Designing a minibinder against a Bacteroidota threonine transporter

The target is a Bacteroidota protein annotated as a threonine transporter, and the sequence used may be just one domain of it.

Target sequence: MNNYIIHPFNNKIETGLRILSVLNATYPKSYDLQSIVYLDYLTVHSGDFDFKMISLHPSVQNRKGELLIRREMILSSIDLFIEKGLIEKLYTDQGIEYIASDQSTTFLDTLSEEYLLNLQTRSIWVNEYLENLNSKTLKEIMMDFIKNGNSNLDII

Starting binder, 64 residues: MSEEKKLFQIALEAFIILYIKIQARIQQNEEDGDDSTESVKKLLEILEKIMDFLMDELTKYMRQ

Predicted complex (target, then binder):
């Protein structure tokens, strides 16, 4: 279905900065691509998970479609930030994972614009959310969230 | 940090914020049924190249 249009003008730098901020806040944890897609969703739509948070991006009715489209940009952004030395690729027993490089904190600490500082604060909230997941994994929570959000919207 | 790097840092942050503002406006216009033109798409591509250059200059010493 083509009704789930997400605009193609997202840029790799902004997306990469959001991802780097989360990876830096959760360091030394590493994540596979699908987990990073979910982490970025949590970052940009945090108001859907905590009423005290204000989301960075407007809500989208088709959550599954949004995640599929964002996956390509996220991978491209990760690859770009690997090239710049800010993200590292790890080959683990569980497959390919990504982690903030040793240089990430130094780079992020140079940023001063309010929006960019807010990304770092929001990434701390993301880390706290992950630490309080109890028995469920991030993937389980996100799959439940996507299922509850998508089924009713496809009828309309 | 050298004066050159300070200028690049200032520029990088300014262009990131500019890009975000333009992108938010484009998203609102598309929700109103107004699709972006080729000229607007080219503008965003130029901004991305500028940000990529600035990122390269600010991070080149990190890639050893």

The site combines helical surface around Ile13, Lys84, Phe107 and Tyr115 with loops at Phe9 to Asn11 and Leu111 to Glu113. The binder meets it with two helices. Binding has not been measured, and every structure and effect described here comes from a prediction model. All mutations are in the binder, while three-letter names refer to the target unless marked otherwise.

Mutant 1. The mutations are glutamate 13 to aspartate, isoleucine 17 to methionine, lysine 41 to glutamine and aspartate 56 to glutamate. The verdict is a predicted loss. On the first helix, the shorter acid at 13 keeps its hydrogen bonds to the Ser112 and Glu113 loop but no longer reaches Leu116, and the methionine misses Tyr115. On the second, position 41 stays clear of the target and 56 keeps its salt bridge to Lys84. Thinner packing along the first helix may be the cost.

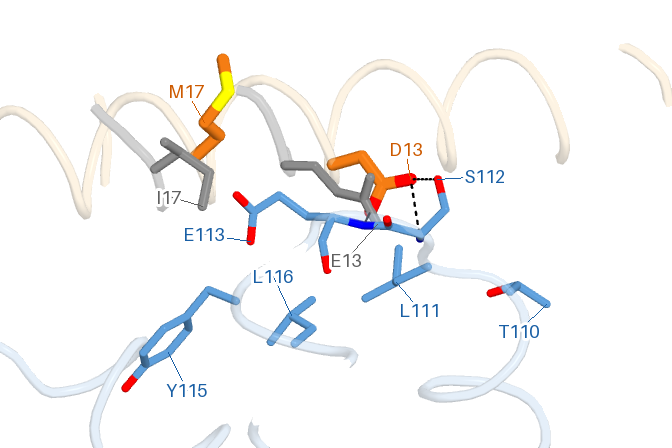
Glutamate 13 to aspartate and isoleucine 17 to methionine near Ser112, Glu113, Tyr115 and Leu116, with old side chains gray, new ones orange and target residues blue. The close-ups each come from a single predicted structure, whose polar contacts are dashed; the text counts only contacts that most of the models share.

Mutant 2. Applied to the starting binder, glutamine 9 to valine and glutamate 48 to aspartate are predicted to benefit binding. Valine gives up a hydrogen bond to Thr110 but still packs against it. On the second helix, aspartate hydrogen-bonds to Asn11, where glutamate only rested against it, so the shorter acid may suit that amide better. Binder Glu13 also loses its close approach to the like-charged Glu113. Both mutations are carried forward in the best design so far.

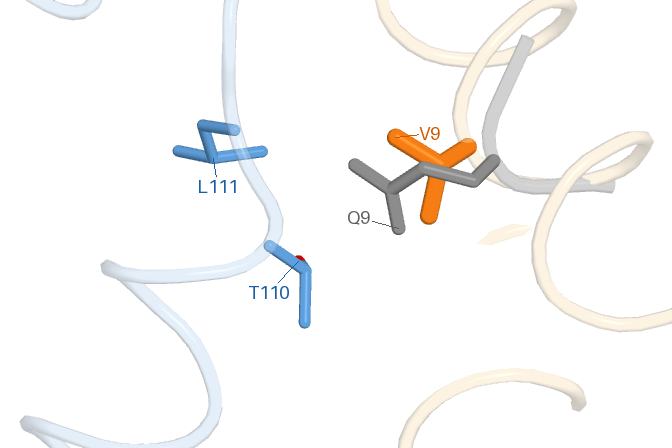
Glutamine 9 to valine beside Thr110 and Leu111.

Mutant 3. With tyrosine 19 to glutamine and threonine 59 to methionine, predicted binding is worse than in the best design so far. Position 19 still touches Asn11, and 59 still sits among Lys84, Leu86 and Phe107. Small gains and losses occur elsewhere, and the contacts offer no clear explanation.

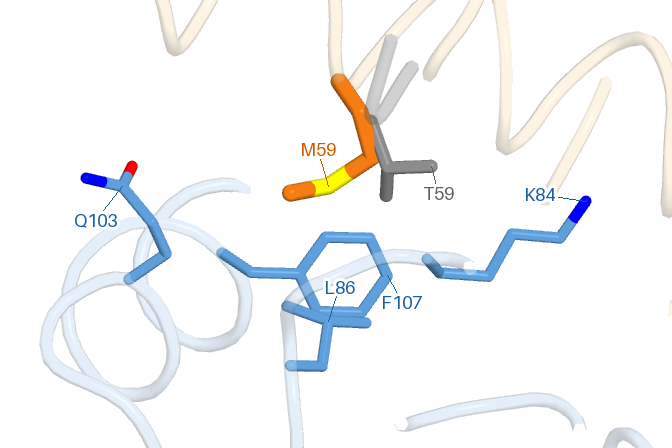
Threonine 59 to methionine among Lys84, Leu86 and Phe107.

Mutant 4. Next come glutamine 23 to aspartate and aspartate 56 to serine, for a predicted loss. Glutamine lies against Phe9, whereas the shorter, charged aspartate only grazes His7 and Asn10. Serine trades the salt bridge to Lys84 for a hydrogen bond. Uncovering the Phe9 ring is a plausible cost, though the two effects cannot be separated.

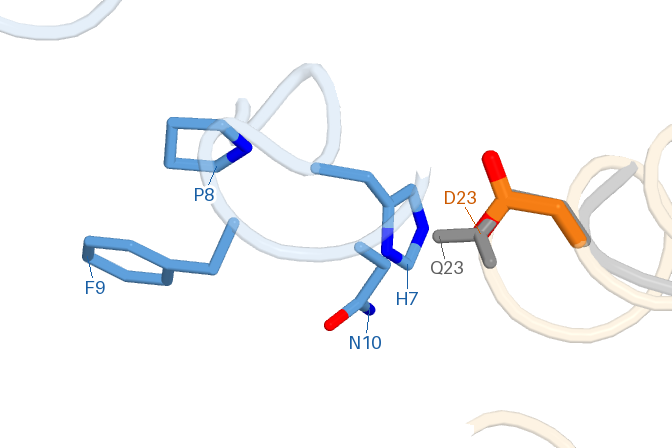
Glutamine 23 to aspartate near His7, Phe9 and Asn10.

Mutant 5. Leucine 58 to methionine with arginine 63 to methionine is expected to weaken binding. Position 58 stays on Phe107. At the end of the second helix, position 63 keeps Lys84 but leaves Glu83 for Gly85 and Gln103, while binder Thr59 loses Lys84. Removing a positive charge near Glu83 may contribute.

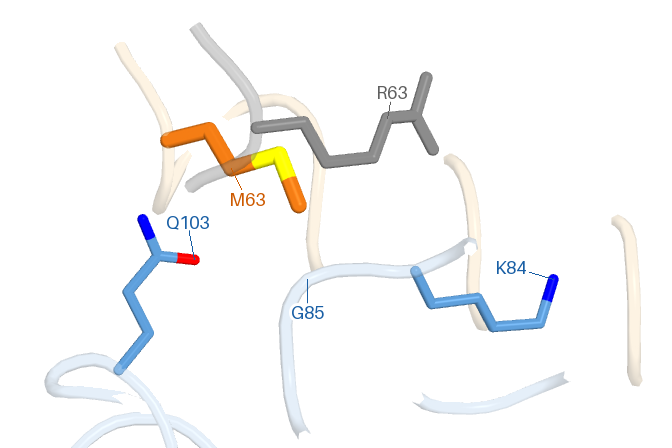
Arginine 63 to methionine near Lys84, Gly85 and Gln103, with the old binder laid onto the new pose.

Mutant 6. The mutant with glutamate 30 to threonine and aspartate 52 to valine is predicted to bind far worse. Position 30 loses only a marginal contact with His7. Valine, however, cannot form the salt bridge from 52 to Lys84, and nearby binder Met55 comes away from Ile13 and Lys84. The charge pair probably helps seat the second helix.

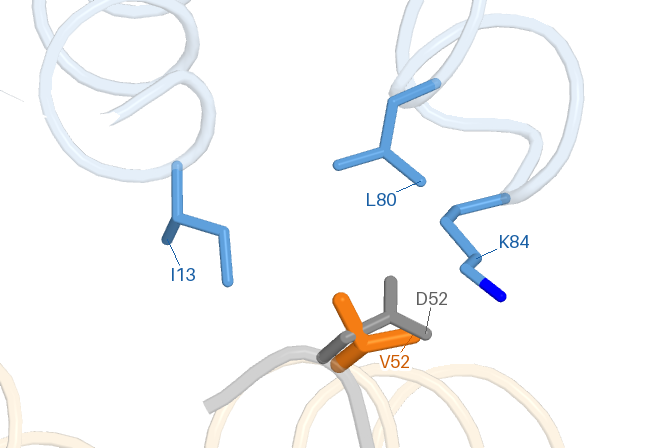
Aspartate 52 to valine near Ile13 and Lys84.

Mutant 7. For isoleucine 20 to leucine and isoleucine 26 to tyrosine, the predicted verdict is neutral. Leucine covers Glu14 and Tyr115 as its isomer does. Tyrosine reaches Phe9 from a position that had no steady contact, without evident benefit. The best design so far is unchanged.

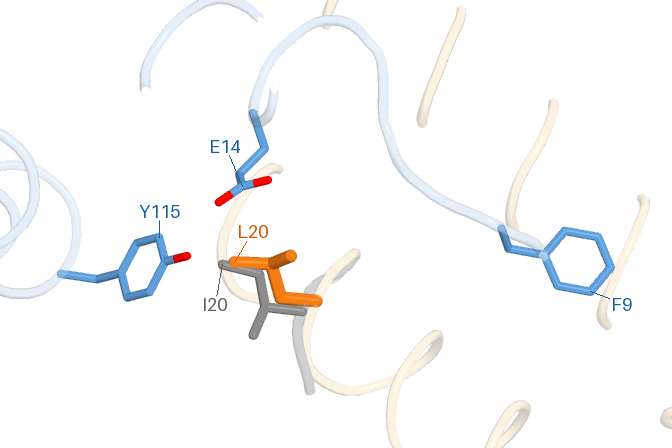
Isoleucine 20 to leucine near Glu14 and Tyr115.

Mutant 8. Together, tyrosine 19 to histidine, isoleucine 20 to leucine, glutamate 30 to methionine and aspartate 56 to threonine are predicted to strengthen binding. Histidine keeps Asn11 and adds packing and a hydrogen bond to Glu14, whose carboxylate suits an imidazole donor. Leucine again covers Glu14 and Tyr115, and methionine makes no steady contact. Threonine hydrogen-bonds to Lys84, so a salt bridge from 56 appears dispensable. Histidine is a plausible contributor, but it is not tested alone. All four mutations are carried forward in the new best design so far.

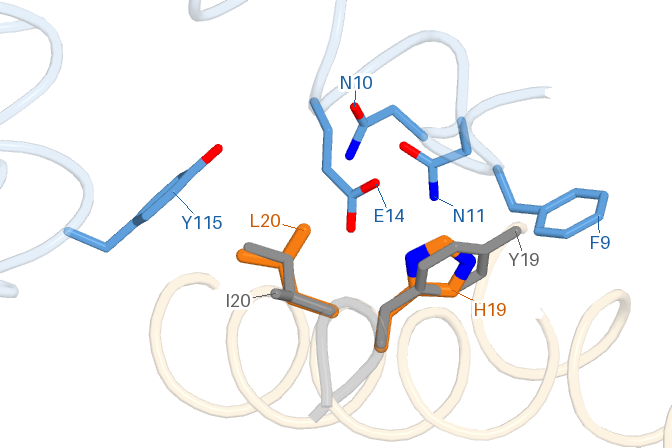
Isoleucine 20 to leucine and tyrosine 19 to histidine near Asn11, Glu14 and Tyr115.

Mutant 9. With valine 9 to tyrosine and glutamate 31 to lysine, the prediction is far worse, and the model cannot place the binder with confidence. Valine packs against Thr110, while position 31 has no steady contact. A large ring may not fit where valine and glutamine do, although the charge reversal could also matter.

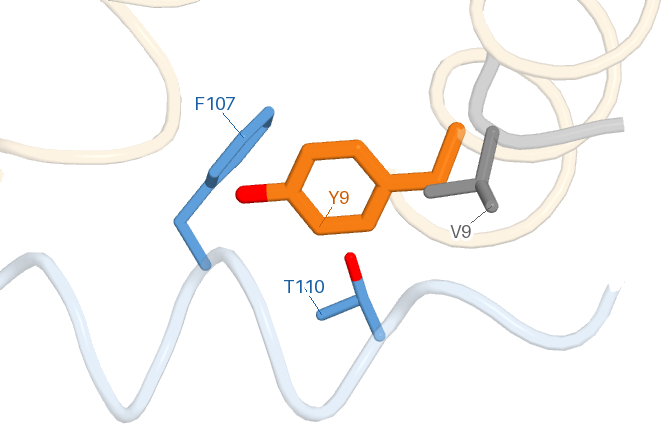
Valine 9 to tyrosine near Phe107 and Thr110.

Mutant 10. The mutations are glutamate 31 to phenylalanine and methionine 51 to histidine, and the verdict is a large predicted loss. Position 31 remains off the target. Methionine spans Ile13 and Glu14, but histidine keeps only Ile13. The binder shifts, pulling its Glu13 off Leu111 and Leu116 and undoing the packing of its His19 on Glu14. A rigid polar ring may fit this spot less well than a flexible nonpolar chain.

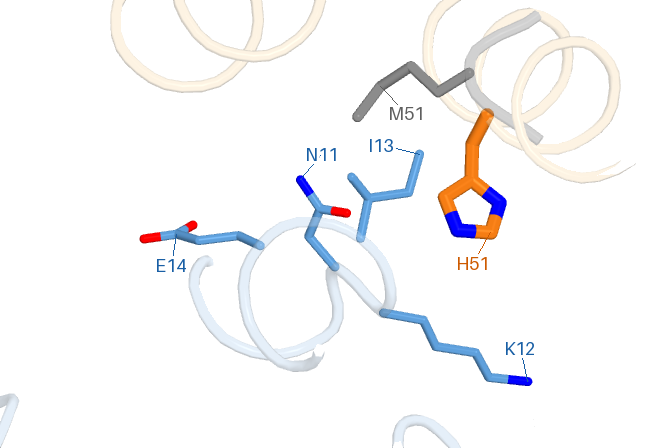
Methionine 51 to histidine near Ile13 and Glu14.

Mutant 11. Leucine 12 to isoleucine, isoleucine 16 to serine, aspartate 48 to asparagine and methionine 62 to glutamine are predicted to harm binding greatly. No reliable pose emerges, so only the old contacts can guide us. Position 12 grazes Phe107, 16 lightly touches Leu17 and Leu116, 48 bonds to Asn11, and 62 covers Gln103, Thr106 and Phe107. Polar groups at 16 and 62 may suit their greasy neighbors poorly.

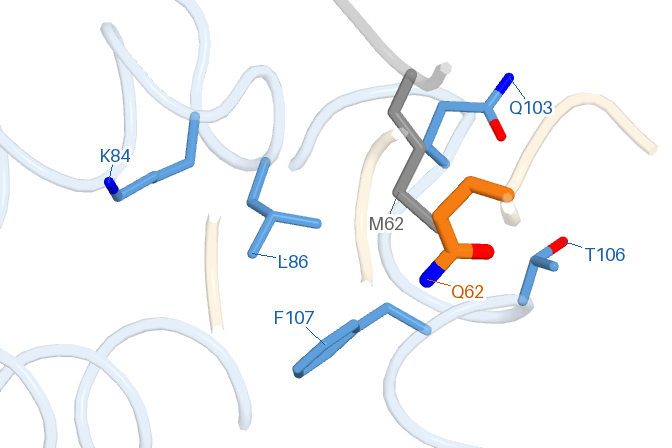
Methionine 62 to glutamine near Gln103, Thr106 and Phe107, with the mutant laid onto the earlier design's pose.

Mutant 12. The mutant carrying histidine 19 to asparagine, glutamine 23 to leucine, methionine 62 to tryptophan and arginine 63 to glutamate has far worse predicted binding. Its placement is uncertain. Leucine cannot make glutamine's hydrogen bond to the Phe9 backbone, and asparagine may fall short of Glu14. The other mutations add bulk beside Phe107 and reverse a charge beside Lys84. Any of these could be responsible.

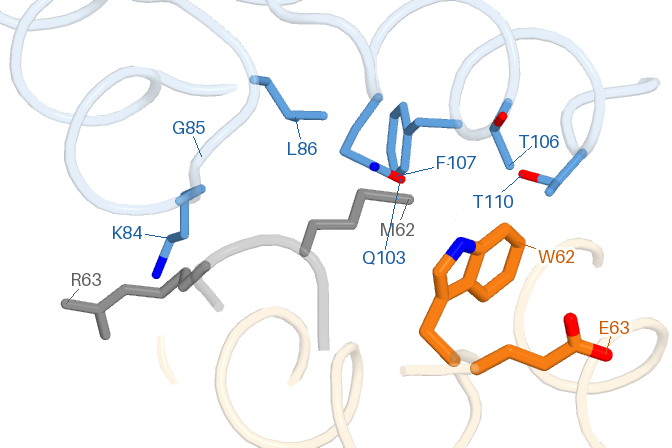
Methionine 62 to tryptophan and arginine 63 to glutamate near Lys84, Gln103 and Phe107, with the mutant laid onto the earlier design's pose.

Mutant 13. Here the mutations are isoleucine 16 to lysine, histidine 19 to asparagine, isoleucine 26 to tyrosine and threonine 56 to aspartate. The predicted loss is large, with no dependable pose. Tyrosine 26 and aspartate 56 are tolerated in earlier designs, which shifts suspicion to a charge beside Leu17 and Leu116, or to losing the histidine that bonds to Glu14.

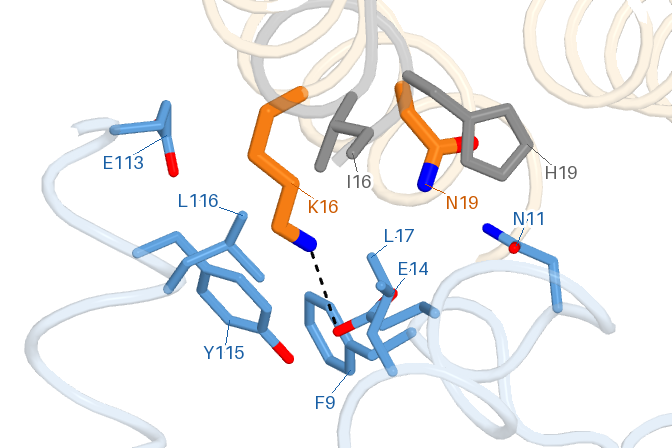
Histidine 19 to asparagine and isoleucine 16 to lysine near Glu14, Leu17 and Leu116.

Mutant 14. Applied together, leucine 20 to phenylalanine, glutamine 27 to aspartate, aspartate 52 to tyrosine and leucine 58 to phenylalanine are predicted to be highly detrimental. The model finds no convincing arrangement. Positions 27 and 58 only brush Pro58 and Phe107, respectively. Likelier causes are the removal of the acid that pairs with Lys84 and crowding at Glu14 and Tyr115.

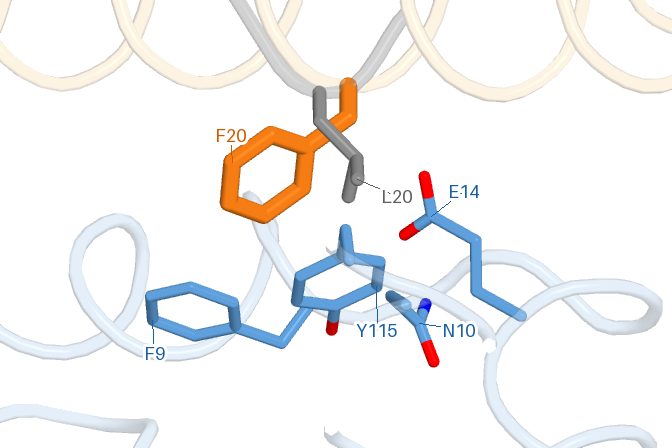
Leucine 20 to phenylalanine near Glu14 and Tyr115.

Mutant 15. With isoleucine 16 to tyrosine, glutamate 31 to lysine, aspartate 48 to serine and methionine 51 to valine, computed binding is far worse. The pose is again unresolved. Tyrosine may be too large and polar beside Leu17 and Leu116, while the shorter side chains at 48 and 51 may not reach Asn11 and Ile13.

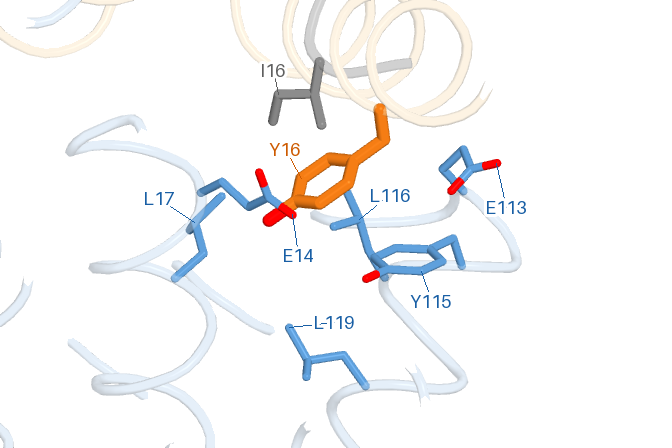
Isoleucine 16 to tyrosine near Leu17, Tyr115 and Leu116.

Mutant 16. The mutations are leucine 12 to threonine, leucine 20 to phenylalanine, glutamine 23 to alanine and aspartate 48 to serine. The verdict is a large predicted loss, without a trustworthy pose. Alanine cannot bond to the Phe9 backbone, and serine may miss Asn11, so both polar links to that loop are at risk. Added bulk by Tyr115 and added polarity by Phe107 confound the reading.

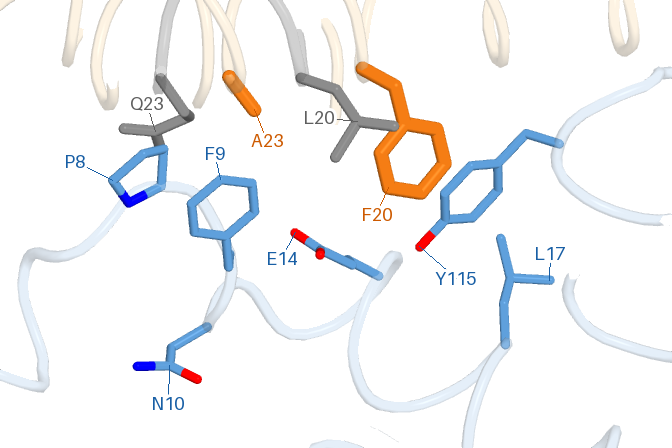
Leucine 20 to phenylalanine and glutamine 23 to alanine near Phe9, Glu14 and Tyr115.

Mutant 17. Isoleucine 17 to valine, leucine 20 to glutamine, aspartate 52 to glutamine and leucine 58 to valine are expected to weaken binding. The valines contact Glu113 and Phe107, respectively. Glutamine 20 gains a hydrogen bond to Tyr115 but leaves Glu14, and glutamine 52 rests on Ile13 instead of pairing with Lys84. The new bond apparently does not repay these losses.

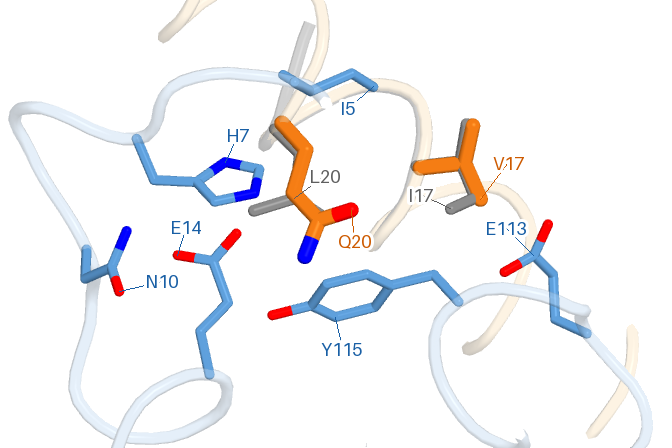
Leucine 20 to glutamine and isoleucine 17 to valine near Glu14, Glu113 and Tyr115.

Mutant 18. The mutant with isoleucine 16 to asparagine and aspartate 52 to asparagine is predicted to bind far worse. It has no well-defined pose. Asparagine at 52 keeps aspartate's shape without the charge that attracts Lys84, and at 16 it brings an amide to the target's leucines. Either could explain the result.

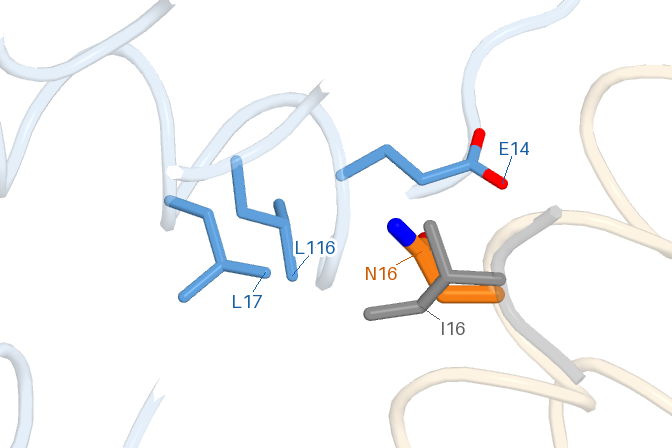
Isoleucine 16 to asparagine near Glu14, Leu17 and Leu116, with the mutant laid onto the earlier design's pose.

The best design overall is mutant 8, which has a confidently modelled interface and far better predicted binding than the start. It carries valine 9, histidine 19, leucine 20, methionine 30, aspartate 48 and threonine 56.

Final sequence: MSEEKKLFVIALEAFIILHLKIQARIQQNMEDGDDSTESVKKLLEILDKIMDFLMTELTKYMRQ

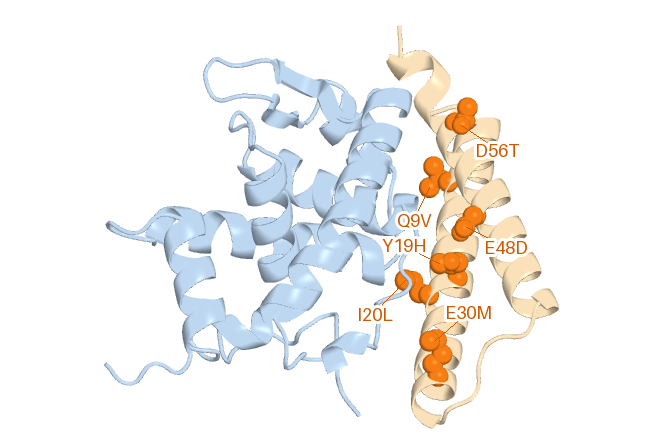
The final complex, with the target pale blue, the binder pale orange and side chains that differ from the start as orange spheres.

On the first helix, the predictions favor a compact side chain at 9 against Thr110, glutamate at 13 bonding to the Ser112 and Glu113 loop, histidine at 19 for Glu14, leucine or isoleucine at 20 on Tyr115, and glutamine at 23 for Phe9. On the second, they favor aspartates at 48 for Asn11 and at 52 for Lys84, with threonine at 56 as another partner for that lysine. Methionines at 51, 55 and 62 and threonine at 59 cover the patch formed by Ile13, Phe81, Leu86 and Phe107.

The predictions argue most consistently against removing the charge at 52 or replacing isoleucine 16 with polar or charged residues, even though 16 makes only light contact. Aromatic rings at 9, 20 and 51 also accompany large predicted losses. Every mutant combines several mutations, so these preferences remain inferences.